# A minibinder against an endonuclease domain-containing protein from Dermabacter

The starting design was an 86-residue minibinder that laid a strand and a helix against an endonuclease domain-containing protein from Dermabacter. All structures and outcomes here came from computation, and no affinity was measured.

The target, which may be one domain of that protein: MSKKKARIIGVPGSRSDSGSESALAFRLRKLKLEFAQQVWIRDVGRVDILVGQSLVIELDSWQHHQADRKAYHRDRERDAVLIARGYTVVRLAYAHVFFDWQKYEALLRGYIKRRLHKRPVRAW

The starting design: SLLIKLIKEKLKELGKNGIELKEFEEKEDGSLIIILETEKSEDEVAEFILKEVKKAEKESGDPDVRIPIIAFIKKNGNKKKVYILN

Folding the sequences together gives this model.
């Protein structure tokens, strides 16, 4: 393979949700994980990332996490539905993807080793 | 099957909502691949699809059968792939 682009441009201040999702997708591809984006699950709505058939990764906006109690409660209700159907749900913040990724990569590798992405669920 | 025929009929009716069904294919694994043309967002389209699939399930008499759908949404010459798991 030709030389990989080694130069990484610094990440300024806050990022939009679309930028964070793209960064996460890039990191998941480096792990050689099979995942889908643009996934709507019945009675749940859109989830950000589905790894395998049963591991959901949600990206929360850091800026809105503390200020939107209604969104917080909705997320917990959606999580409960997903968990009841057999999904494992991981919520990551912008900072986790951009600044603390090594730590969260290790956590995800642990989930993959335990096959949390390959559990049966009601929906395929 | 009856359910798949009902789903196709319901999806054709979405033309009234500005969502035109262009292609409909049943795969060997039982999933559906569909092509839709619309100006609506992916969120709106997914919600319409799931609503119509629920109706088809009730009319089929076997509401526990679930059929995964891969939808290609054409808008302004672009095509976006979405997954609908029900």
């Amino acid at each position: 393979m030709s030389k990989k682009k080694a130069r990484i441009i610094g990440v300024p201040g806050s990022r939009s949700d679309s930028g964070s999702e793209s960064a996460l997708a890039f990191r998941l591809r480096k792990l050689k994980l099979e995942f889908a984006q643009q996934v709507w699950i019945r009675d749940v709505g859109r989830v950000d990332i589905l790894v395998g058939q049963s591991l959901v990764i949600e990206l929360d906006s850091w800026q809105h996490h503390q200020a939107d109690r209604k969104a917080y409660h909705r997320d917990r209700e959606r999580d409960a539905v997903l968990i009841a159907r057999g999904y494992t749900v991981v919520r990551l913040a912008y900072a986790h993807v951009f600044f603390d990724w090594q730590k969260y990569e290790a956590l995800l590798r642990g989930y993959i080793k335990r096959r949390l992405h390959k559990r049966p669920v009601r929906a395929w | 099957s009856l359910l798949i025929k009902l789903i196709k009929e319901k999806l054709k009716e979405l033309g009234k909502n500005g969502i035109e069904l262009k292609e409909f294919e049943e795969k060997e694994d039982g999933s559906l691949i569909i092509i839709l043309e619309t100006e609506k967002s992916e969120d709106e389209v997914a919600e319409f699809i799931l609503k119509e699939v629920k109706k088809a399930e009730k009319e089929s008499g076997d509401p526990d059968v679930r059929i995964p759908i891969i939808a290609f949404i054409k808008k302004n010459g672009n095509k976006k792939k979405v997954y609908i798991l029900n």

The binder's fourth strand paired with a target strand. Binder Tyr83 made backbone hydrogen bonds with target Gln38 and Trp40, and binder Leu85 continued the pairing with target Trp40 and Arg42. Binder Val82, along with Glu42, Asp43 and Ala46 from the second helix, surrounded the target's Trp40.

Further along that helix, binder Lys54 and Glu57 formed salt bridges with target Asp43 and Arg42, respectively. Binder Lys54 and Arg66 also brought their positive charges close to that arginine.

Each variant was made from the best design so far and compared with it.

## The paired strand and the neighboring helix

A variant with D43I in the second helix and L85W in the fourth strand ranked far lower in the prediction. Binder Asp43 had hydrogen-bonded to target Trp40, while Leu85 had nestled against target Val39 and Ile41. Isoleucine cannot make that side-chain hydrogen bond, and tryptophan needs much more room than leucine. Either could have explained why the model no longer placed the binder reliably.

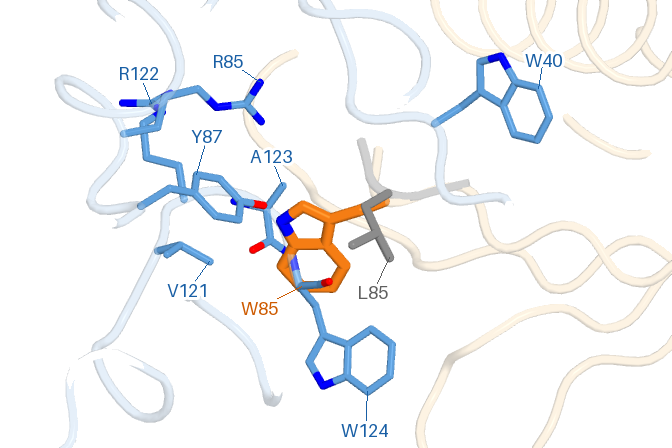
The L85W change near target Trp40, Arg85, Tyr87 and Trp124, with the old side chain in gray, the new one in orange and target residues in blue. Throughout, dashed lines are the polar contacts of just the one model drawn; some don't hold up in repeat predictions, and the text doesn't count them.

Combining K54A in the helix with Y83R in the strand underperformed badly in silico. Binder Lys54 had paired with target Asp43, and the ring of Tyr83 had covered target Ala36 and Val39. The changes removed a salt-bridge partner and put a charge beside a small nonpolar patch. No trustworthy pose emerged, and the two effects could not be separated.

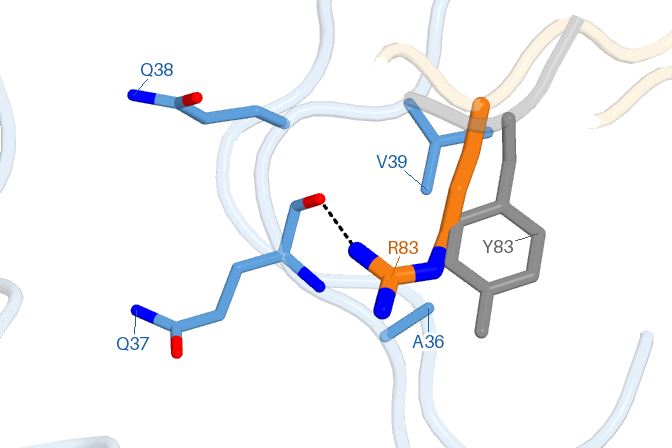
The Y83R change beside target Ala36, Gln37, Gln38 and Val39.

With L50I and K54E, both in the second helix, the design came out behind in the prediction. Binder Leu50 had only grazed target Arg42. Glutamate at 54 might have attracted that arginine, but it also set a negative charge where lysine had faced target Asp43. The binder's placement was uncertain, so repulsion remained only a possible reason. The starting design stayed the best so far.

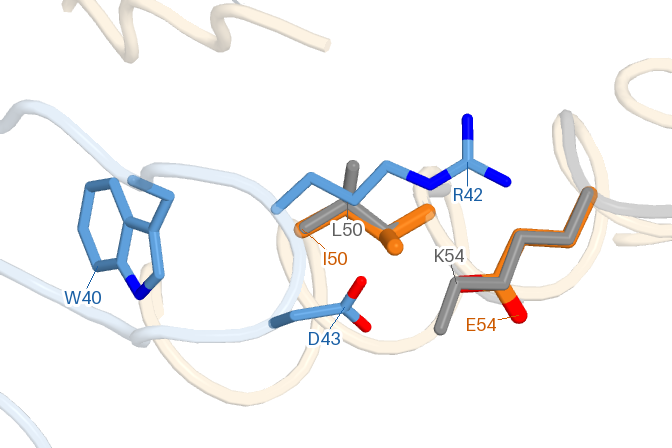
The K54E and L50I changes near target Trp40, Arg42 and Asp43.

E57L, in the same helix, outperformed the starting design in silico and was kept. The salt bridge from binder Glu57 to target Arg42 disappeared, and the leucine found no lasting partner. Binder Lys54 also withdrew from target Arg42 and Asp43, giving up an attraction along with a like-charge encounter. Meanwhile, binder Asn86 gained a backbone hydrogen bond to target Arg85. The benefit may have come from this rearrangement, since leucine added no contact of its own.

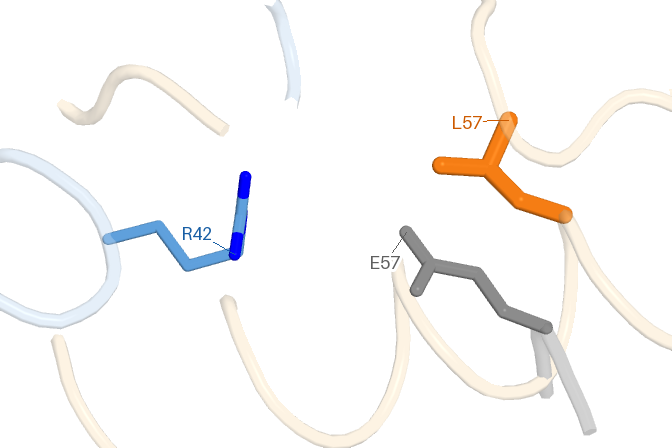
The E57L change beside target Arg42.

The pair L50M and Y83I ranked lower than the best design so far. Binder Leu50 had by then come to rest on target Arg42, whereas methionine lay against target Trp40. Isoleucine at 83 preserved the strand pairing and still touched target Val39, but it missed the Ala36 that tyrosine had reached. The whole binder shifted, and its Asn86 lost the hydrogen bond to target Arg85. Either change could have driven that movement.

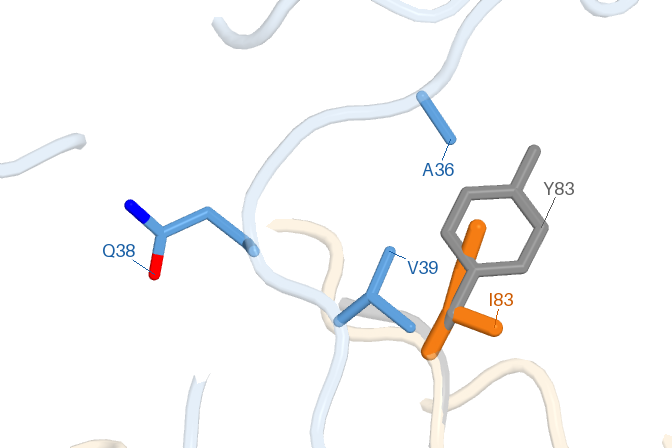
The Y83I change near target Ala36, Gln38 and Val39, with the two designs superimposed.

K8I in the first helix and E47D in the second left the prediction essentially level. Neither binder position made a consistent contact with the target before or after, which fitted the lack of effect. The changes were not carried forward.

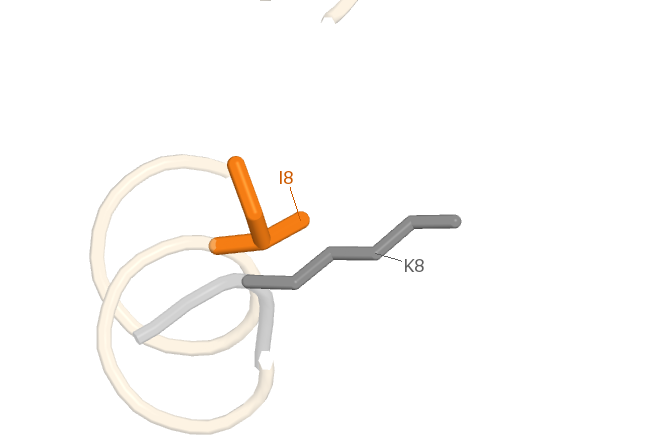
The K8I change, with no target residue close enough to be drawn.

A variant carrying I33T in the second strand and Y83H in the fourth came out ahead in the prediction, and both changes were retained. Binder position 33 stayed clear of the target. His83 did what tyrosine had done, covering target Ala36 and Val39 while its backbone bonded to Gln38 and Trp40. A smaller flat ring could evidently serve here, but the unchanged contacts neither explained the gain nor showed which change produced it.

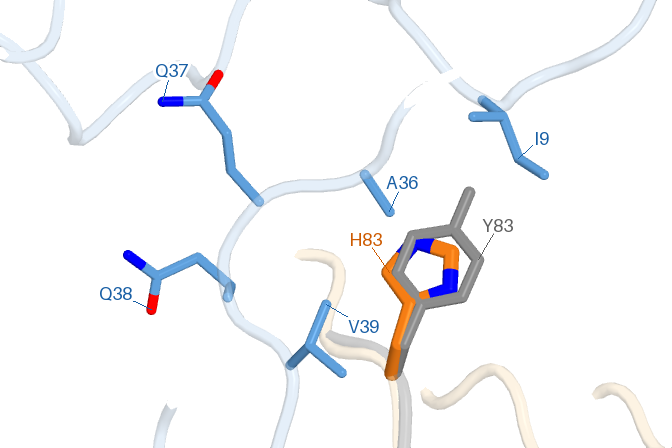
The Y83H change near target Ile9, Ala36, Gln38 and Val39, with the two designs superimposed.

Introducing I84F and N86D at the binder's C-terminal end put the design far behind in the prediction. Binder Ile84 had only brushed target Trp40, and Asn86 had made the backbone hydrogen bond to target Arg85. The variant had no dependable pose. A bulky ring may have disturbed the strand, or the added negative charge may have suited the chain end poorly.

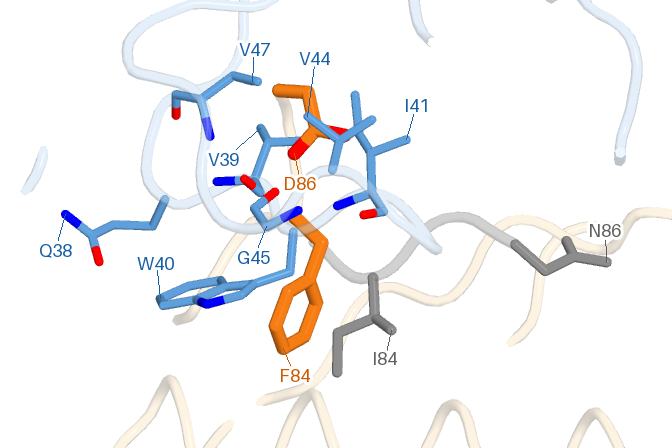
The N86D and I84F changes near target Gln38, Val39, Trp40 and Ile41.

A46I in the helix, together with H83V in the strand, ranked much lower. Binder Ala46 had sat directly against target Trp40, where a larger, branched side chain might not fit. Valine also took away the ring that had spanned target Ala36 and Val39. The model could not settle on a placement, leaving both explanations open.

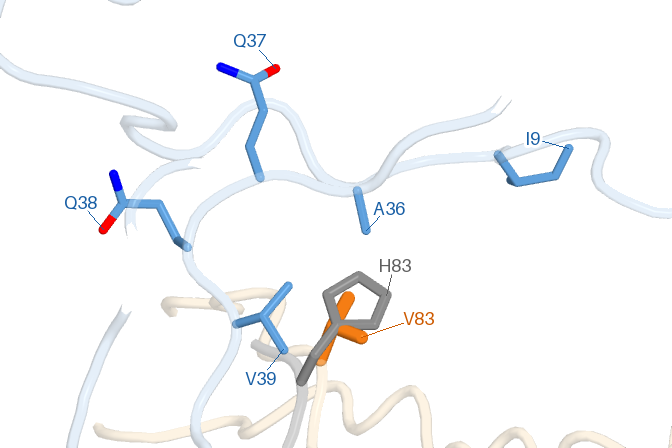
The H83V change near target Ile9, Ala36, Gln38 and Val39.

## The binder's loop and the target's C-terminal tail

The variant with D64K in a loop and V82I in the fourth strand ranked higher and became the best design so far. Binder Asp64 had hardly reached target Ala123 and Trp124, whereas lysine lay against Trp124. Its long hydrocarbon chain and positive tip were both plausible partners for an aromatic ring. Ile82 kept valine's contacts with target Gln38 and Trp40 while offering a little more nonpolar surface. Either change, or both, may have helped.

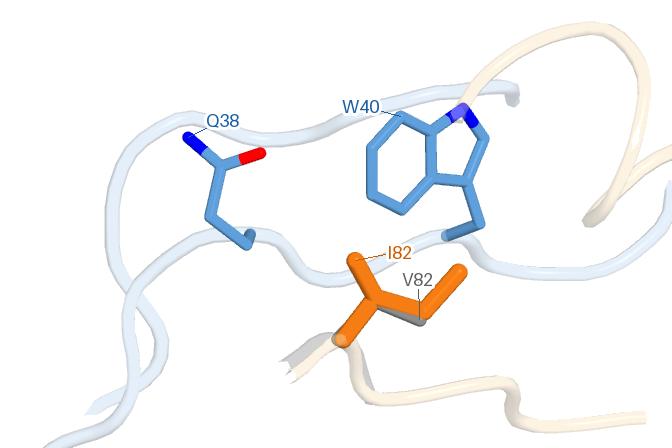
The V82I change beside target Gln38 and Trp40.

L57E, a return to the original helix residue, performed about the same in silico and was not kept. Where leucine had made no lasting contact, binder Glu57 formed a salt bridge with target Arg42 and touched Trp124. Binder Lys54 recovered its salt bridge with target Asp43 but again lay against the like-charged Arg42. The attractions may have been offset by that repulsion and by the cost of shielding charges from water.

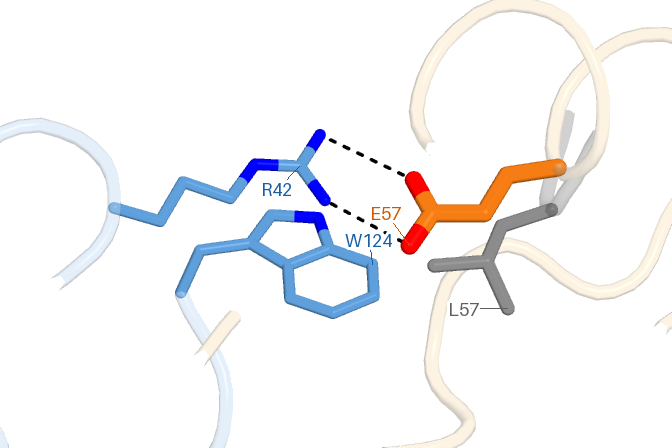
The L57E change near target Arg42 and Trp124.

L57E combined with R66I in the loop outperformed the best design so far in silico, and both changes were carried forward. Binder Arg66 had been lying along target Val121, Arg122 and Ala123. Isoleucine kept the nonpolar partners, Val121 and Ala123, and no longer touched the arginine. Binder Glu57 and Lys54 again formed their salt bridges, and Asn86 now rested on target Trp124.

Because L57E alone had made little difference, the comparison pointed to R66I, at least in the presence of Glu57. A compact hydrophobic side chain probably suited this patch better than a positive one beside target Arg122.

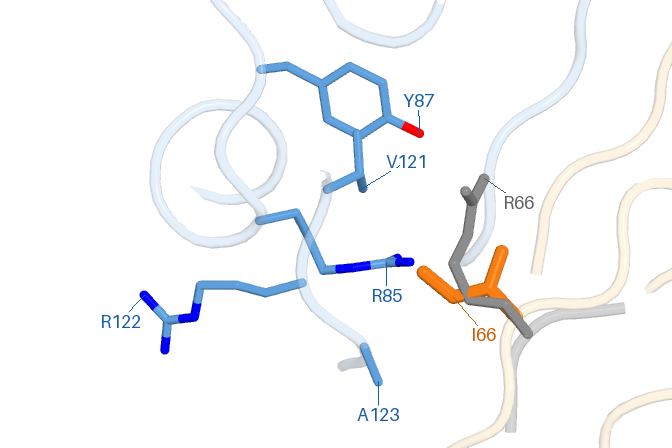
The R66I change near target Arg85, Tyr87, Val121, Arg122 and Ala123.

With E37K in the second strand and K64D in the loop, the design came out well behind in the prediction. Binder position 37 had no regular contact with the target in either form. Lys64 had lain on target Trp124 and hydrogen-bonded to its backbone, while the shorter, negative aspartate scarcely reached the tail. Binder Glu57 and Asn86 also lost touch with Trp124. This suggested that lysine helped hold the tail in place, although E37K could have contributed to the drop.

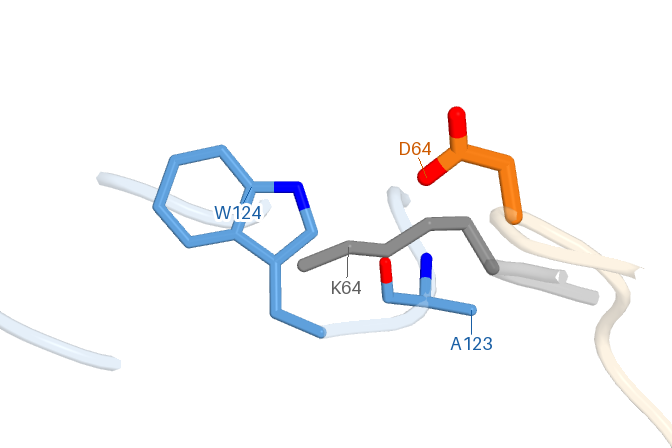
The K64D change beside target Ala123 and Trp124.

## Around the target's Trp40 and Arg42

I84M, a single change in the fourth strand, underperformed by a wide margin in silico. Both side chains only skimmed target Trp40, but their neighbors moved. Binder His83 lost its backbone hydrogen bond to target Gln38, Ile82 came away from the same residue, and Asn86 left target Trp124. Binder Asp43 gained a salt bridge with target Arg46, and Leu50 reached target Trp40, without making up the difference. Isoleucine, which branches close to the backbone and favors strands, may have supported the pairing geometry better than flexible methionine.

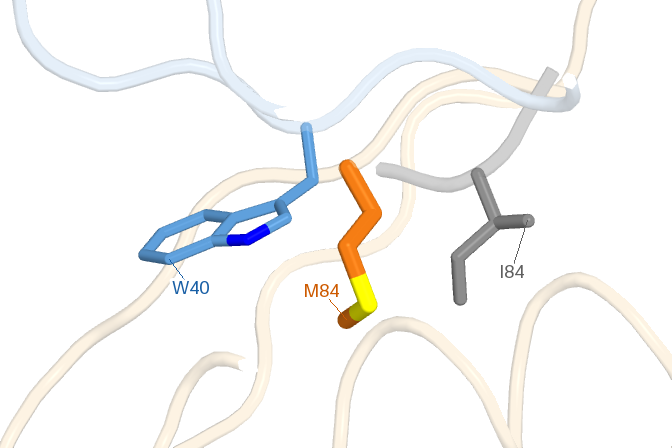
The I84M change beside target Trp40.

The helix changes E47D and E57A together ranked far lower. Binder position 47 again stayed away from the target. Ala57 lost glutamate's contacts with target Arg42 and Trp124, and binder Asn86 also slipped off Trp124. Since E47D had been part of an earlier neutral pair, E57A seemed the likelier cause. Leucine had served at 57 in earlier designs without a salt bridge, however, so side-chain size or the surrounding changes may have mattered as much as charge.

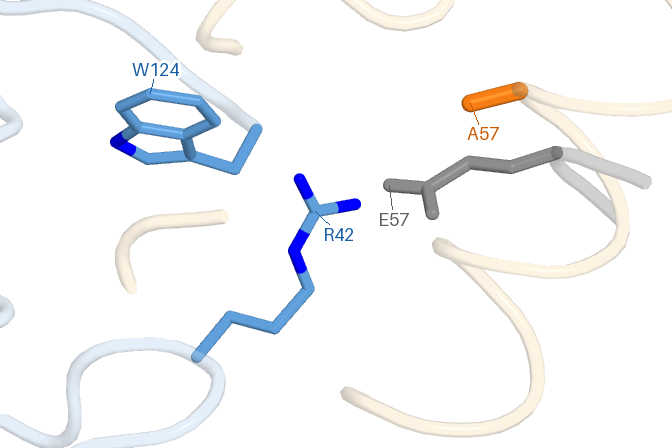
The E57A change near target Arg42 and Trp124.

Changing the same helix with K54H and E57M brought the design out behind in the prediction. Binder His54 made only glancing contact with target Arg42 and lacked lysine's salt bridge to target Asp43. Met57 found no stable partner in place of target Arg42 and Trp124. Binder Asn86 lost its hold on both target Arg85 and Trp124. The charged pair may have helped position the tail, though the share of each residue was unresolved.

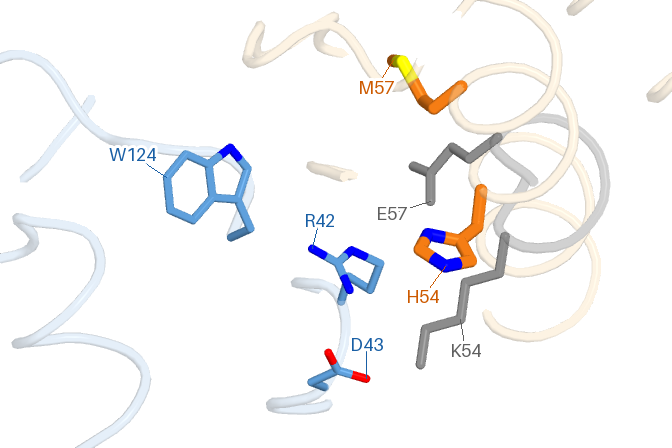
The K54H and E57M changes near target Arg42, Asp43 and Trp124.

H83V, this time alone, ranked lower. Binder Val83 kept the backbone hydrogen bonds and the contact with target Val39 but fell short of target Ala36, as isoleucine had. Tyrosine and histidine had both reached it, suggesting that a flat ring covered this patch better than a branched side chain. The drop was milder than when A46I accompanied this change, hinting that crowding at target Trp40 had added to that loss, although the parent designs differed.

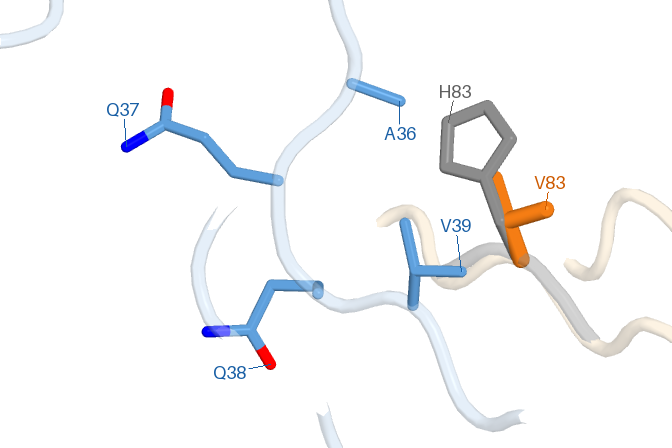
The H83V change beside target Ala36, Gln37, Gln38 and Val39.

A variant with K54Q in the helix and D62E in the loop underperformed heavily in silico. Binder Gln54 still leaned on target Arg42 and removed the like-charge encounter, but it could not form the salt bridge with target Asp43. Binder Asp62 had hydrogen-bonded to target Trp124, and the longer glutamate did not, despite having the same charge. Binder Asn86 also lost contact with that tryptophan. Either missing polar interaction could have been responsible.

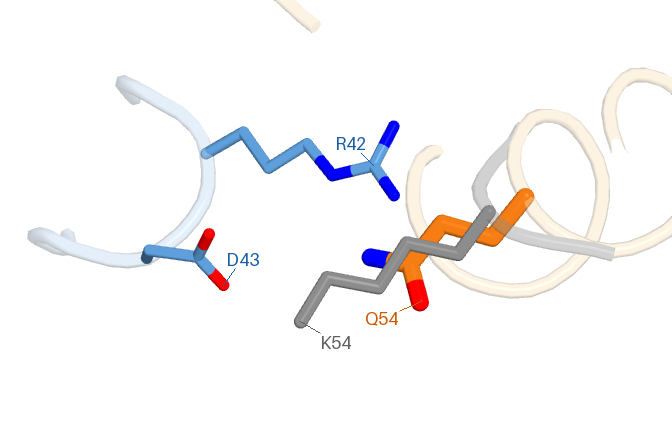
The K54Q change near target Arg42 and Asp43.

I82T, in the fourth strand, came out far behind in the prediction. Binder Ile82 had pressed against target Gln38 and Trp40, whereas the smaller, polar threonine made only marginal contact with Trp40. Binder Glu42 lost its contact with that ring, Asp43 its hydrogen bond to it, and His83 its backbone bond to target Gln38. New contacts from binder Glu47 and Ile84 to target Trp40, and from binder Asp43 to target Arg46, did not compensate. Valine and isoleucine had both filled this spot, so nonpolar bulk probably helped organize the site.

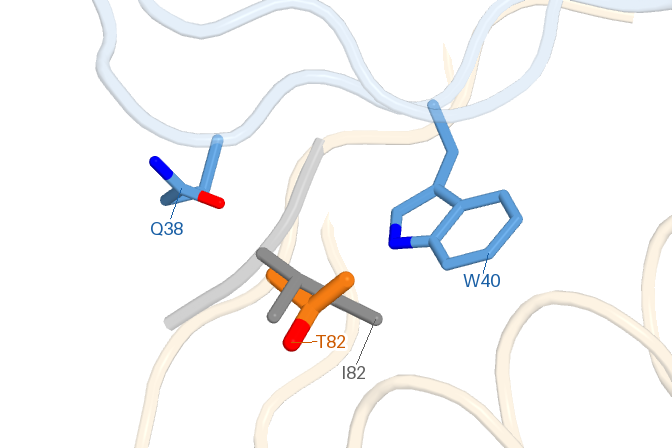
The I82T change beside target Gln38 and Trp40.

## The whole interface

The best design overall was the variant that combined L57E with R66I. It ranked far higher than the starting design, and its interface was predicted with confidence. It differed from the start by I33T, D64K, R66I, V82I and Y83H, with position 57 back to glutamate.

The final design: SLLIKLIKEKLKELGKNGIELKEFEEKEDGSLTIILETEKSEDEVAEFILKEVKKAEKESGDPKVIIPIIAFIKKNGNKKKIHILN

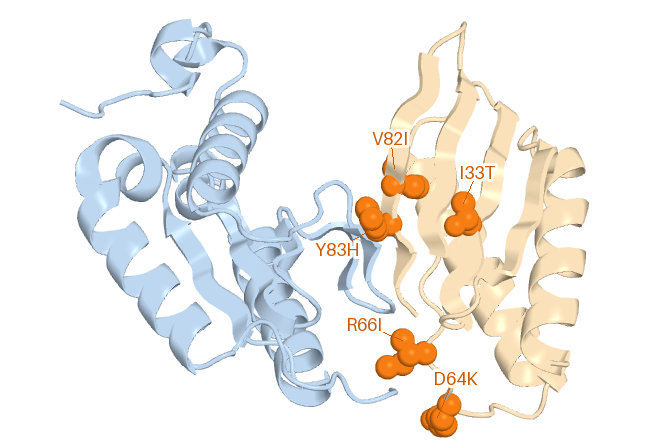
The whole final complex, with the target in pale blue, the binder in pale orange and the side chains that differ from the start as orange spheres.

The predictions favored a binder that paired its backbone with target Gln38, Trp40 and Arg42 through positions 83 and 85. Along that binder strand, they favored nonpolar isoleucine at 82, a flat ring such as histidine at 83, strand-supporting isoleucine at 84, and leucine at 85 against target Val39 and Ile41.

On the binder's helix, the preferred arrangement placed Glu42, a hydrogen-bonding Asp43 and a small Ala46 around target Trp40. Leu50 rested on target Arg42, while Lys54 and Glu57 met the opposite charges of target Asp43 and Arg42, although the value of Glu57 depended on the rest of the design.

At the target's tail, the predictions favored hydrophobic isoleucine at binder position 66 against target Val121 and Ala123. Binder Asp62, Lys64, Glu57 and Asn86 gathered around target Trp124, with Asn86 also making a backbone hydrogen bond to target Arg85.

The clearest changes to avoid, each tested alone, were threonine at binder position 82, valine at 83 and methionine at 84. Paired changes also argued, less firmly, against extra bulk at 46 or 85, removing the lysine at 54, and loosening the contacts around target Trp124.